Antibody Fv variants against a MoaD/ThiS family protein

A phenylalanine at the end of a strand marks this site on the target, a MoaD/ThiS family protein from Micrococcales. A helix bearing an arginine and a glutamate follows it, and other strands and loops supply a largely nonpolar surface.

Target sequence: MPQIRVRFFAAAREAFGTKESTAAASTIDELMTTLTKDASTEATTVISRSSFLVNAVAATDPQAPLSEGDTVDVLPPFAGG

Starting Fv: VH: QVQLQESGPGLVKPSETLSLTCTVSGFNILDYFIHWVRQAPGKGLEWLGVIDYLGDALYNTPFTSRLTISVDTSKNQFSLKLSSVTAADTAVYYCARFKWDYMDHWGQGTLVTVSS VL: EIVLTQSPDFQSVTPKEKVTITCRASQSVSKLLHWYQQKPDQSPKLLIKHASTLESGIPSRFSGSGSGTDFTLTINSLEAEDAATYYCQQTMPLPWTFGQGTKLEIK

All complexes described here are computer models, and every binding outcome is predicted from them rather than measured. Numbering runs sequentially along each chain, not by an antibody scheme. Binder residues are marked heavy or light, and each mutant is built on and compared with the best design so far, called the working design.

1. Heavy D52N removes the charge from a CDR-H2 aspartate that rests against target A10 and hydrogen-bonds to its backbone. Predicted annotation: affinity-reducing, and the aspartate stays. The mutant cannot be placed reliably on the target, so its contacts are unknown. A carboxylate may accept the backbone hydrogen bond better than an amide does.

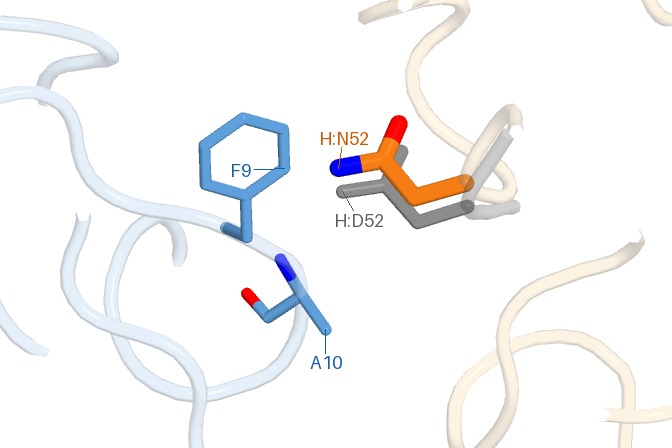
Heavy D52N laid onto the earlier design's pose, with the old side chain gray, the new one orange and target F9 and A10 blue. Throughout, dashed lines are the polar contacts of just the one model drawn; the text goes by what most predictions agree on, which may be fewer bonds.

2. Light P93R replaces a CDR-L3 proline that only grazes target A56 and V57. After this replacement, the binder is predicted to hold the target far more tightly, and the mutant becomes the working design. The arginine lies against target V57, while light M92 loses that contact and heavy K99 leaves target F78. The gain may come from the new packing or from freeing the loop of proline's backbone constraint.

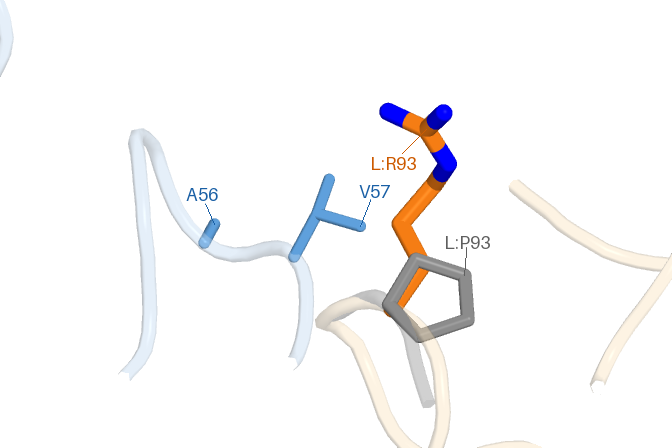
Light P93R beside target A56 and V57.

3. Heavy W100Y and light L94G alter both CDR3 loops. The tryptophan contacts target S51, L53 and L75 and hydrogen-bonds to S51; the leucine touches target L53 and A56 and pairs backbones with A56. Summary of the prediction: a large setback, and neither is kept. No dependable pose emerges. Lost nonpolar cover around target L53 is a plausible cause, but this mutant cannot separate the two replacements.

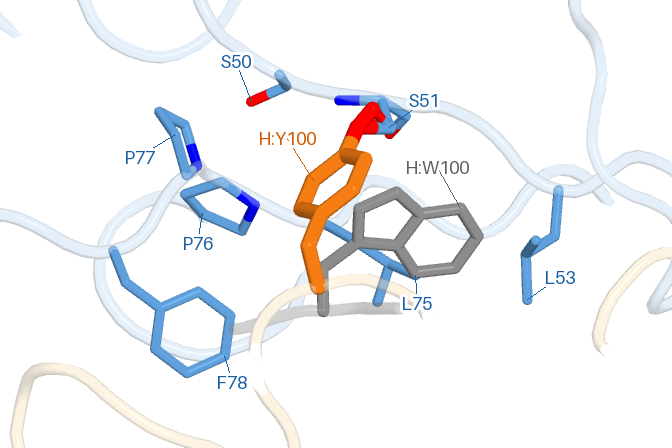
Heavy W100Y among target residues including S51, L53, L75 and F78.

4. Heavy L30K puts a charge at a CDR-H1 position with no lasting target contact. Predicted annotation: affinity-neutral, so the working design stands. The lysine just brushes target F78, and heavy W100 trades contact with target L53 for P77. The position seems too peripheral to matter much alone.

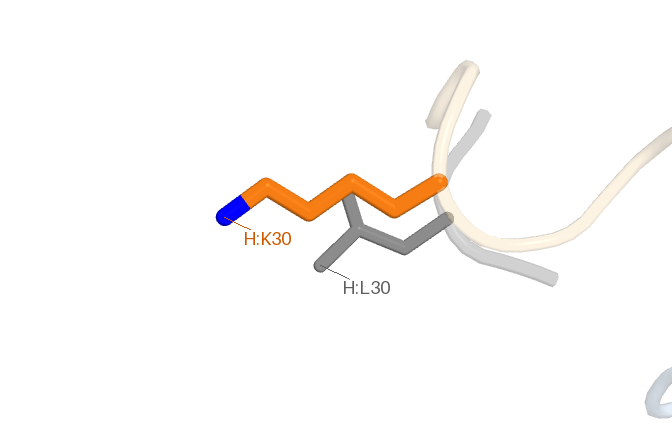
Heavy L30K, with no target residue near enough to draw.

5. Heavy L54Q and heavy D56N bring two amides into CDR-H2. The leucine lies across target A10, R13 and E14, while the aspartate touches target F9 and forms a salt bridge with R13. After both replacements, the modelled hold is far looser, and the pair is dropped. Both new residues hydrogen-bond to target R13, the glutamine through a backbone interaction, but the salt bridge is gone and packing on A10 and E14 thins. Neutral hydrogen bonds probably make up poorly for these losses.

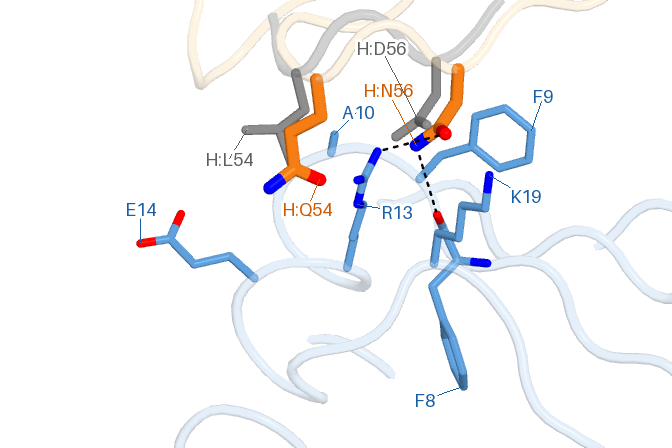
Heavy L54Q and D56N near target F9, A10, R13 and E14.

6. Heavy L30K now accompanies light T91S in CDR-L3. The leucine has no stable target partner, and the threonine only skims target A58. Summary for the pair: a predicted improvement, and both enter the working design. The lysine grazes target F78, the serine still skims A58, and heavy F33 loses its contact with F78. These contacts do not explain the gain.

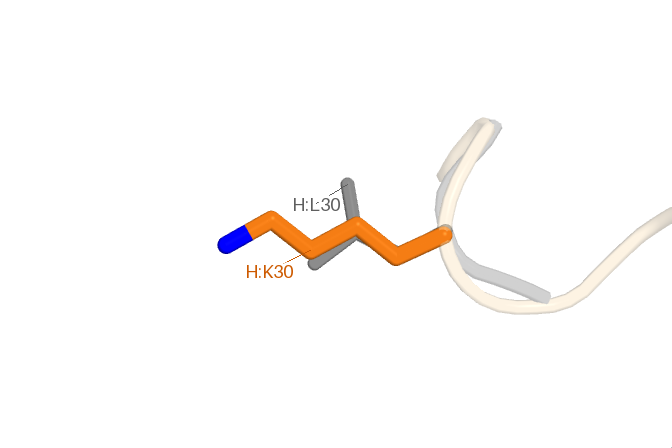
Heavy L30K, with the target too distant to appear.

7. Heavy K99I and light R93I exchange two positive CDR3 residues for isoleucine. At this stage the lysine lies along target P77, F78 and A79, and the arginine against target V57. Computed annotation: affinity-reducing, and neither is retained. Heavy I99 keeps P77 and F78 but loses A79, while light I93 still meets V57. Lost charge or awkward branching in either loop could be responsible.

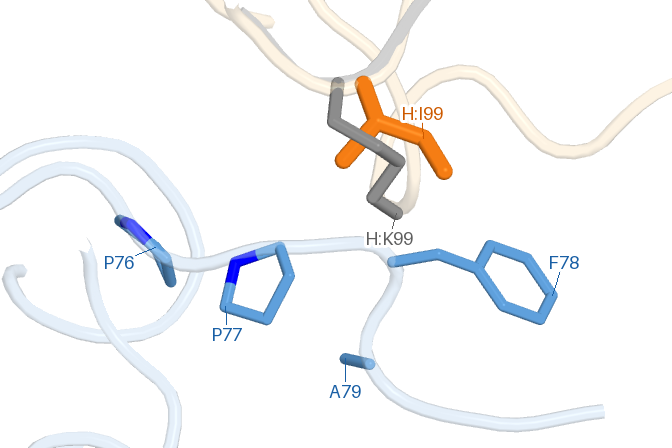
Heavy K99I beside target P76, P77, F78 and A79.

8. Heavy D56K reverses the charge of the aspartate that touches target F9 and pairs with target R13. After this replacement, the binder is expected to hold on far more loosely than the working design, which is unchanged. The lysine still reaches F9 but loses the salt bridge and sits close to target R7. Repulsion has probably replaced attraction at this positive patch.

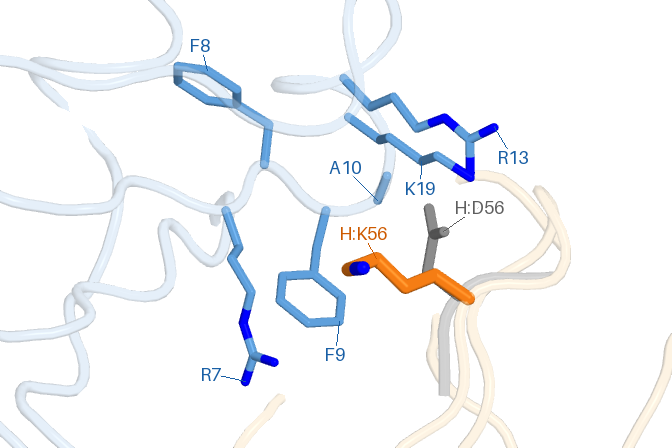
Heavy D56K among target residues including R7, F9 and R13.

9. Heavy Y53F removes the hydroxyl from a CDR-H2 ring resting on target A10 and E14. Predicted summary: a neutral change, not carried forward. Phenylalanine keeps both contacts, while target E14 gains a salt bridge with heavy K30 and loses touch with heavy L54. The hydroxyl appears dispensable.

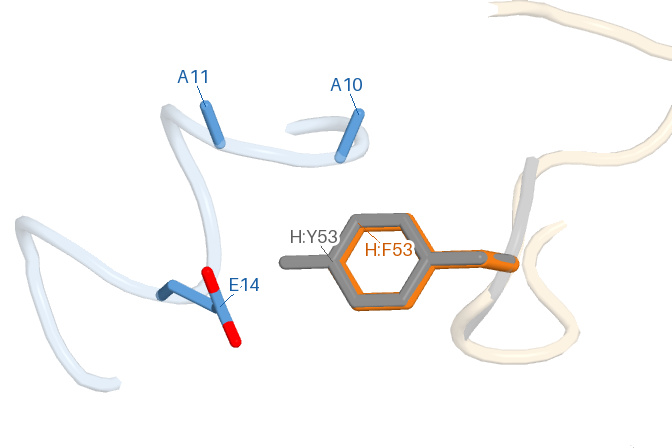
Heavy Y53F next to target A10, A11 and E14.

10. Heavy L58I and light L94D replace two leucines, the first in CDR-H2 against target F9, the second against target L53 and A56. Predicted annotation: strongly affinity-reducing, and both leucines stay. The isoleucine still meets F9. The aspartate keeps its packing and backbone bond with A56 but loses L53. A charge beside this nonpolar patch is a likely cost, although neither replacement is tested alone.

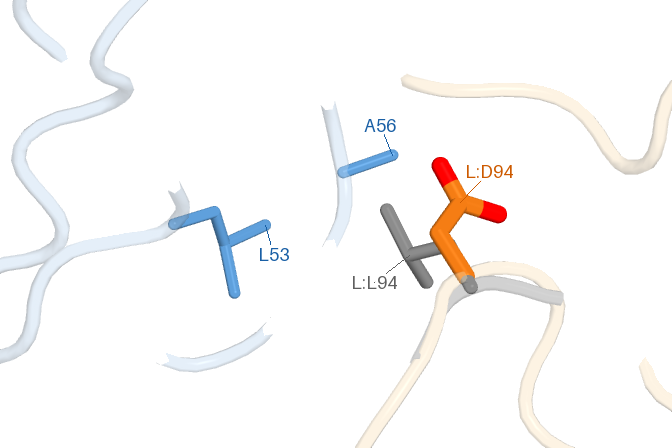
Light L94D beside target L53 and A56.

11. Heavy F98G removes a CDR-H3 side chain that makes no persistent contact with the target. After this replacement, the predicted grip is far tighter, and the mutant becomes the working design. Glycine has no steady contact either, but heavy W100 gains a hydrogen bond to target S51 and light W96 settles against target L53. Less bulk or a freer backbone may let these neighbours seat better.

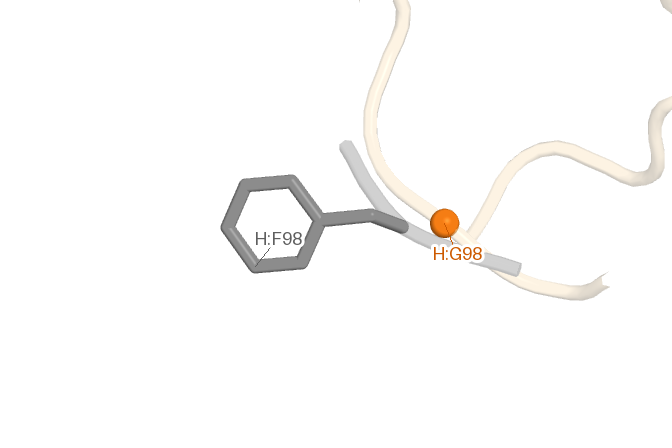
Heavy F98G, with no target residue in drawing range.

12. Heavy D52F and heavy K99I make two charged positions nonpolar. The aspartate bonds to the backbone of target A10, and the lysine now has no regular target partner. Computed summary: a large setback, and both are discarded. The phenylalanine meets target F9 without the A10 bond, and the isoleucine touches target A79. Heavy Y53 and L54 also lose A10, and heavy D56 loses packing against target R13, suggesting that the ring displaces CDR-H2.

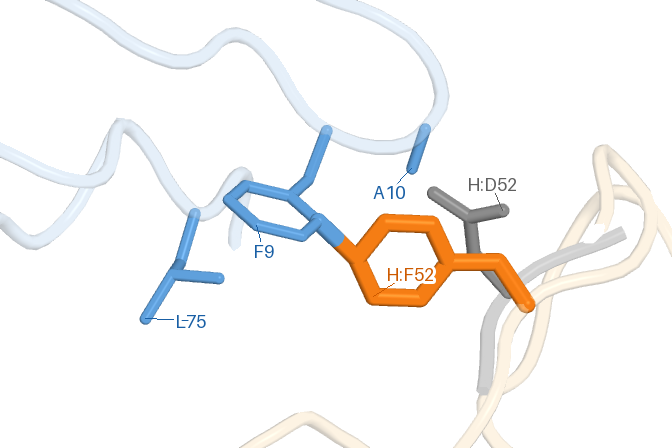
Heavy D52F near target F9, A10 and L75.

13. Light S91T restores the starting threonine where serine makes glancing contact with target A58. Predicted annotation: affinity-neutral, so serine remains. Threonine touches A58 just as faintly. The methyl group seems unimportant here, which leaves the gain in mutant 6 without a clear single source.

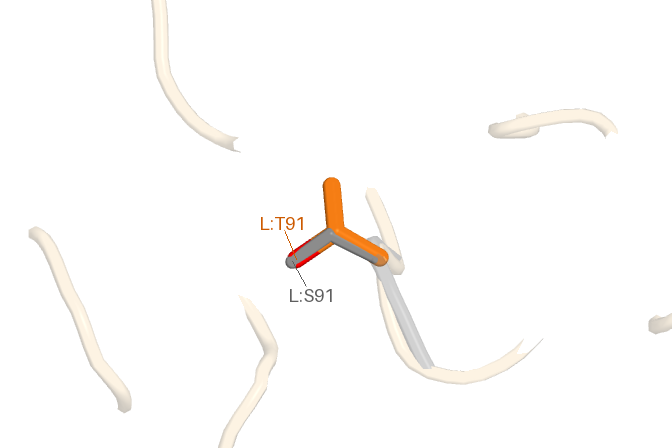
Light S91T, with no target residue close enough to show.

14. Heavy W100Y, this time alone, shrinks the ring that covers target S51, L53 and L75 and hydrogen-bonds to S51. After this replacement, the binder is predicted to hold on about as tightly as the working design, which keeps tryptophan. Tyrosine retains packing on S51 and L75 but gives up L53 and the hydrogen bond. A smaller aromatic apparently suffices, which casts suspicion on light L94G in mutant 3, though the background has since changed.

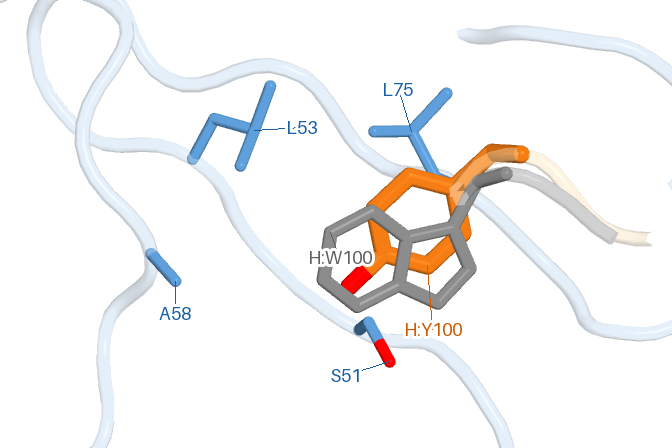
Heavy W100Y with target S51, L53, A58 and L75.

15. Heavy D31S and heavy D52Y replace a CDR-H1 aspartate that brushes target F78 and A79, and the aspartate bonded to target A10. Summary for the pair: a large predicted setback, and neither is kept. Serine makes the same faint contacts. Tyrosine touches target F9 and A10 and preserves the backbone bond, but heavy F33 loses F9, and heavy Y53 loses target A10 and E14. Crowding by the new ring is the likelier cause.

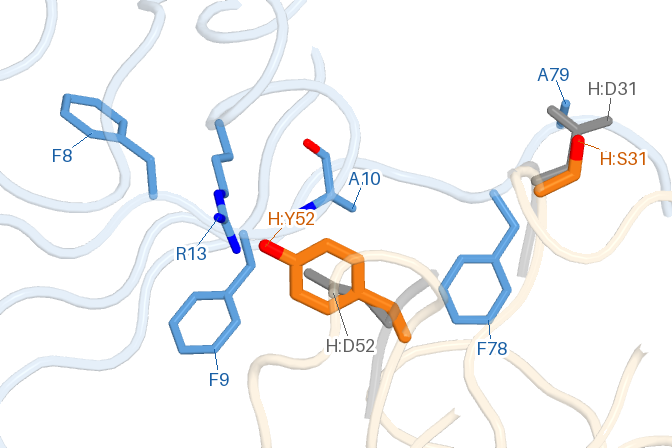
Heavy D52Y and D31S with target residues including F9, A10, F78 and A79.

16. Light R93V puts a short nonpolar side chain where arginine leans on target V57. Computed annotation: affinity-neutral, and arginine stays. Valine makes the same contact, so the gain in mutant 2 probably reflects leaving proline behind and reaching V57 more than adding a charge.

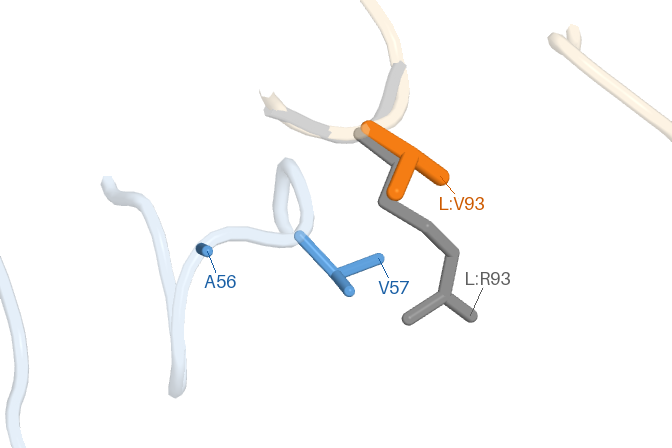
Light R93V beside target A56 and V57.

17. Heavy L54Y enlarges the residue lying across target A10, R13 and E14. After this replacement, the modelled hold is about as tight as before, and leucine is retained. Tyrosine keeps all three contacts and hydrogen-bonds to E14, while heavy Y53 loses its own E14 bond and its packing on A10 and E14. One tyrosine seems simply to take over from the other.

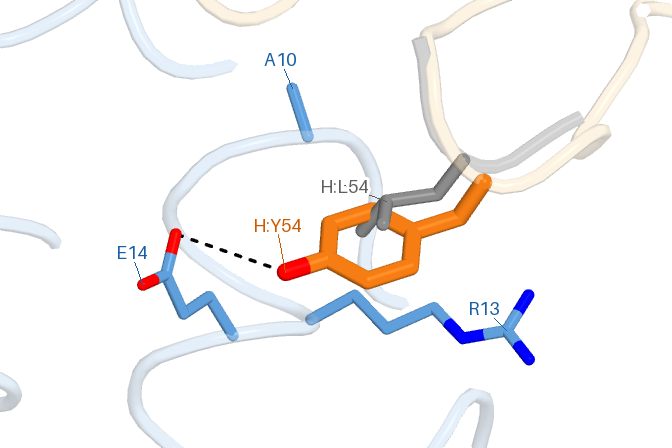
Heavy L54Y against target A10, R13 and E14.

18. Heavy K30E reverses the charge of the lysine at the fringe of target F78. Predicted summary: a neutral change, and lysine remains. Glutamate makes equally slight contact, suggesting that the sign of the charge matters little at this edge.

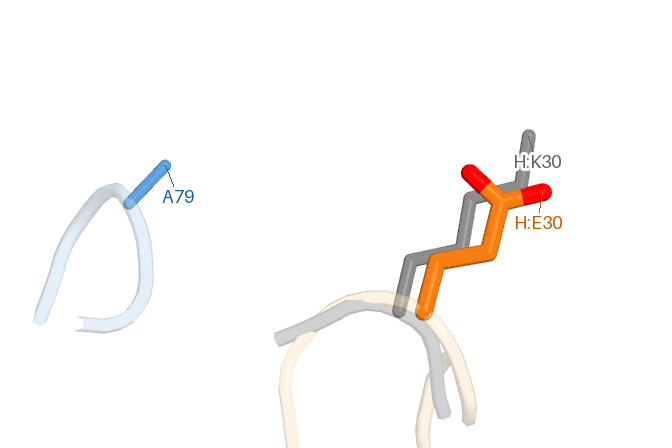
Heavy K30E near target A79.

The best design overall is mutant 11, which carries heavy L30K, heavy F98G, light T91S and light P93R. It is predicted to bind far better than the starting Fv, and its interface is modelled with confidence.

Final Fv: VH: QVQLQESGPGLVKPSETLSLTCTVSGFNIKDYFIHWVRQAPGKGLEWLGVIDYLGDALYNTPFTSRLTISVDTSKNQFSLKLSSVTAADTAVYYCARGKWDYMDHWGQGTLVTVSS VL: EIVLTQSPDFQSVTPKEKVTITCRASQSVSKLLHWYQQKPDQSPKLLIKHASTLESGIPSRFSGSGSGTDFTLTINSLEAEDAATYYCQQSMRLPWTFGQGTKLEIK

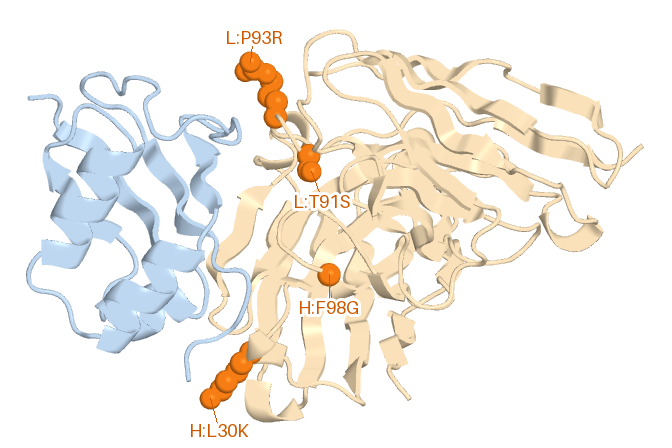
The whole final complex, with the target pale blue, the binder pale orange and side chains that differ from the start as orange spheres.

Around target F9, A10 and the adjoining helix, the predictions favor two aspartates in CDR-H2: heavy D52 for the A10 backbone and heavy D56 for R13. Heavy F33 and L58 give target F9 nonpolar cover. Against target A10 and E14, heavy position 53 takes tyrosine or phenylalanine, and heavy position 54 takes leucine or tyrosine.

Around target L53 and L75, they favor an aromatic at heavy position 100 and leucine at light position 94, supported by light W96. Backbone bonds from light M92 and L94 secure target A58 and A56. Glycine is preferred to phenylalanine at heavy position 98, and arginine or valine to proline at light position 93.

The predictions argue against an amide at heavy position 52 and a positive charge at heavy position 56. On the evidence of paired replacements only, they also disfavor large rings at heavy position 52, amides at heavy positions 54 and 56 together, and glycine or aspartate at light position 94.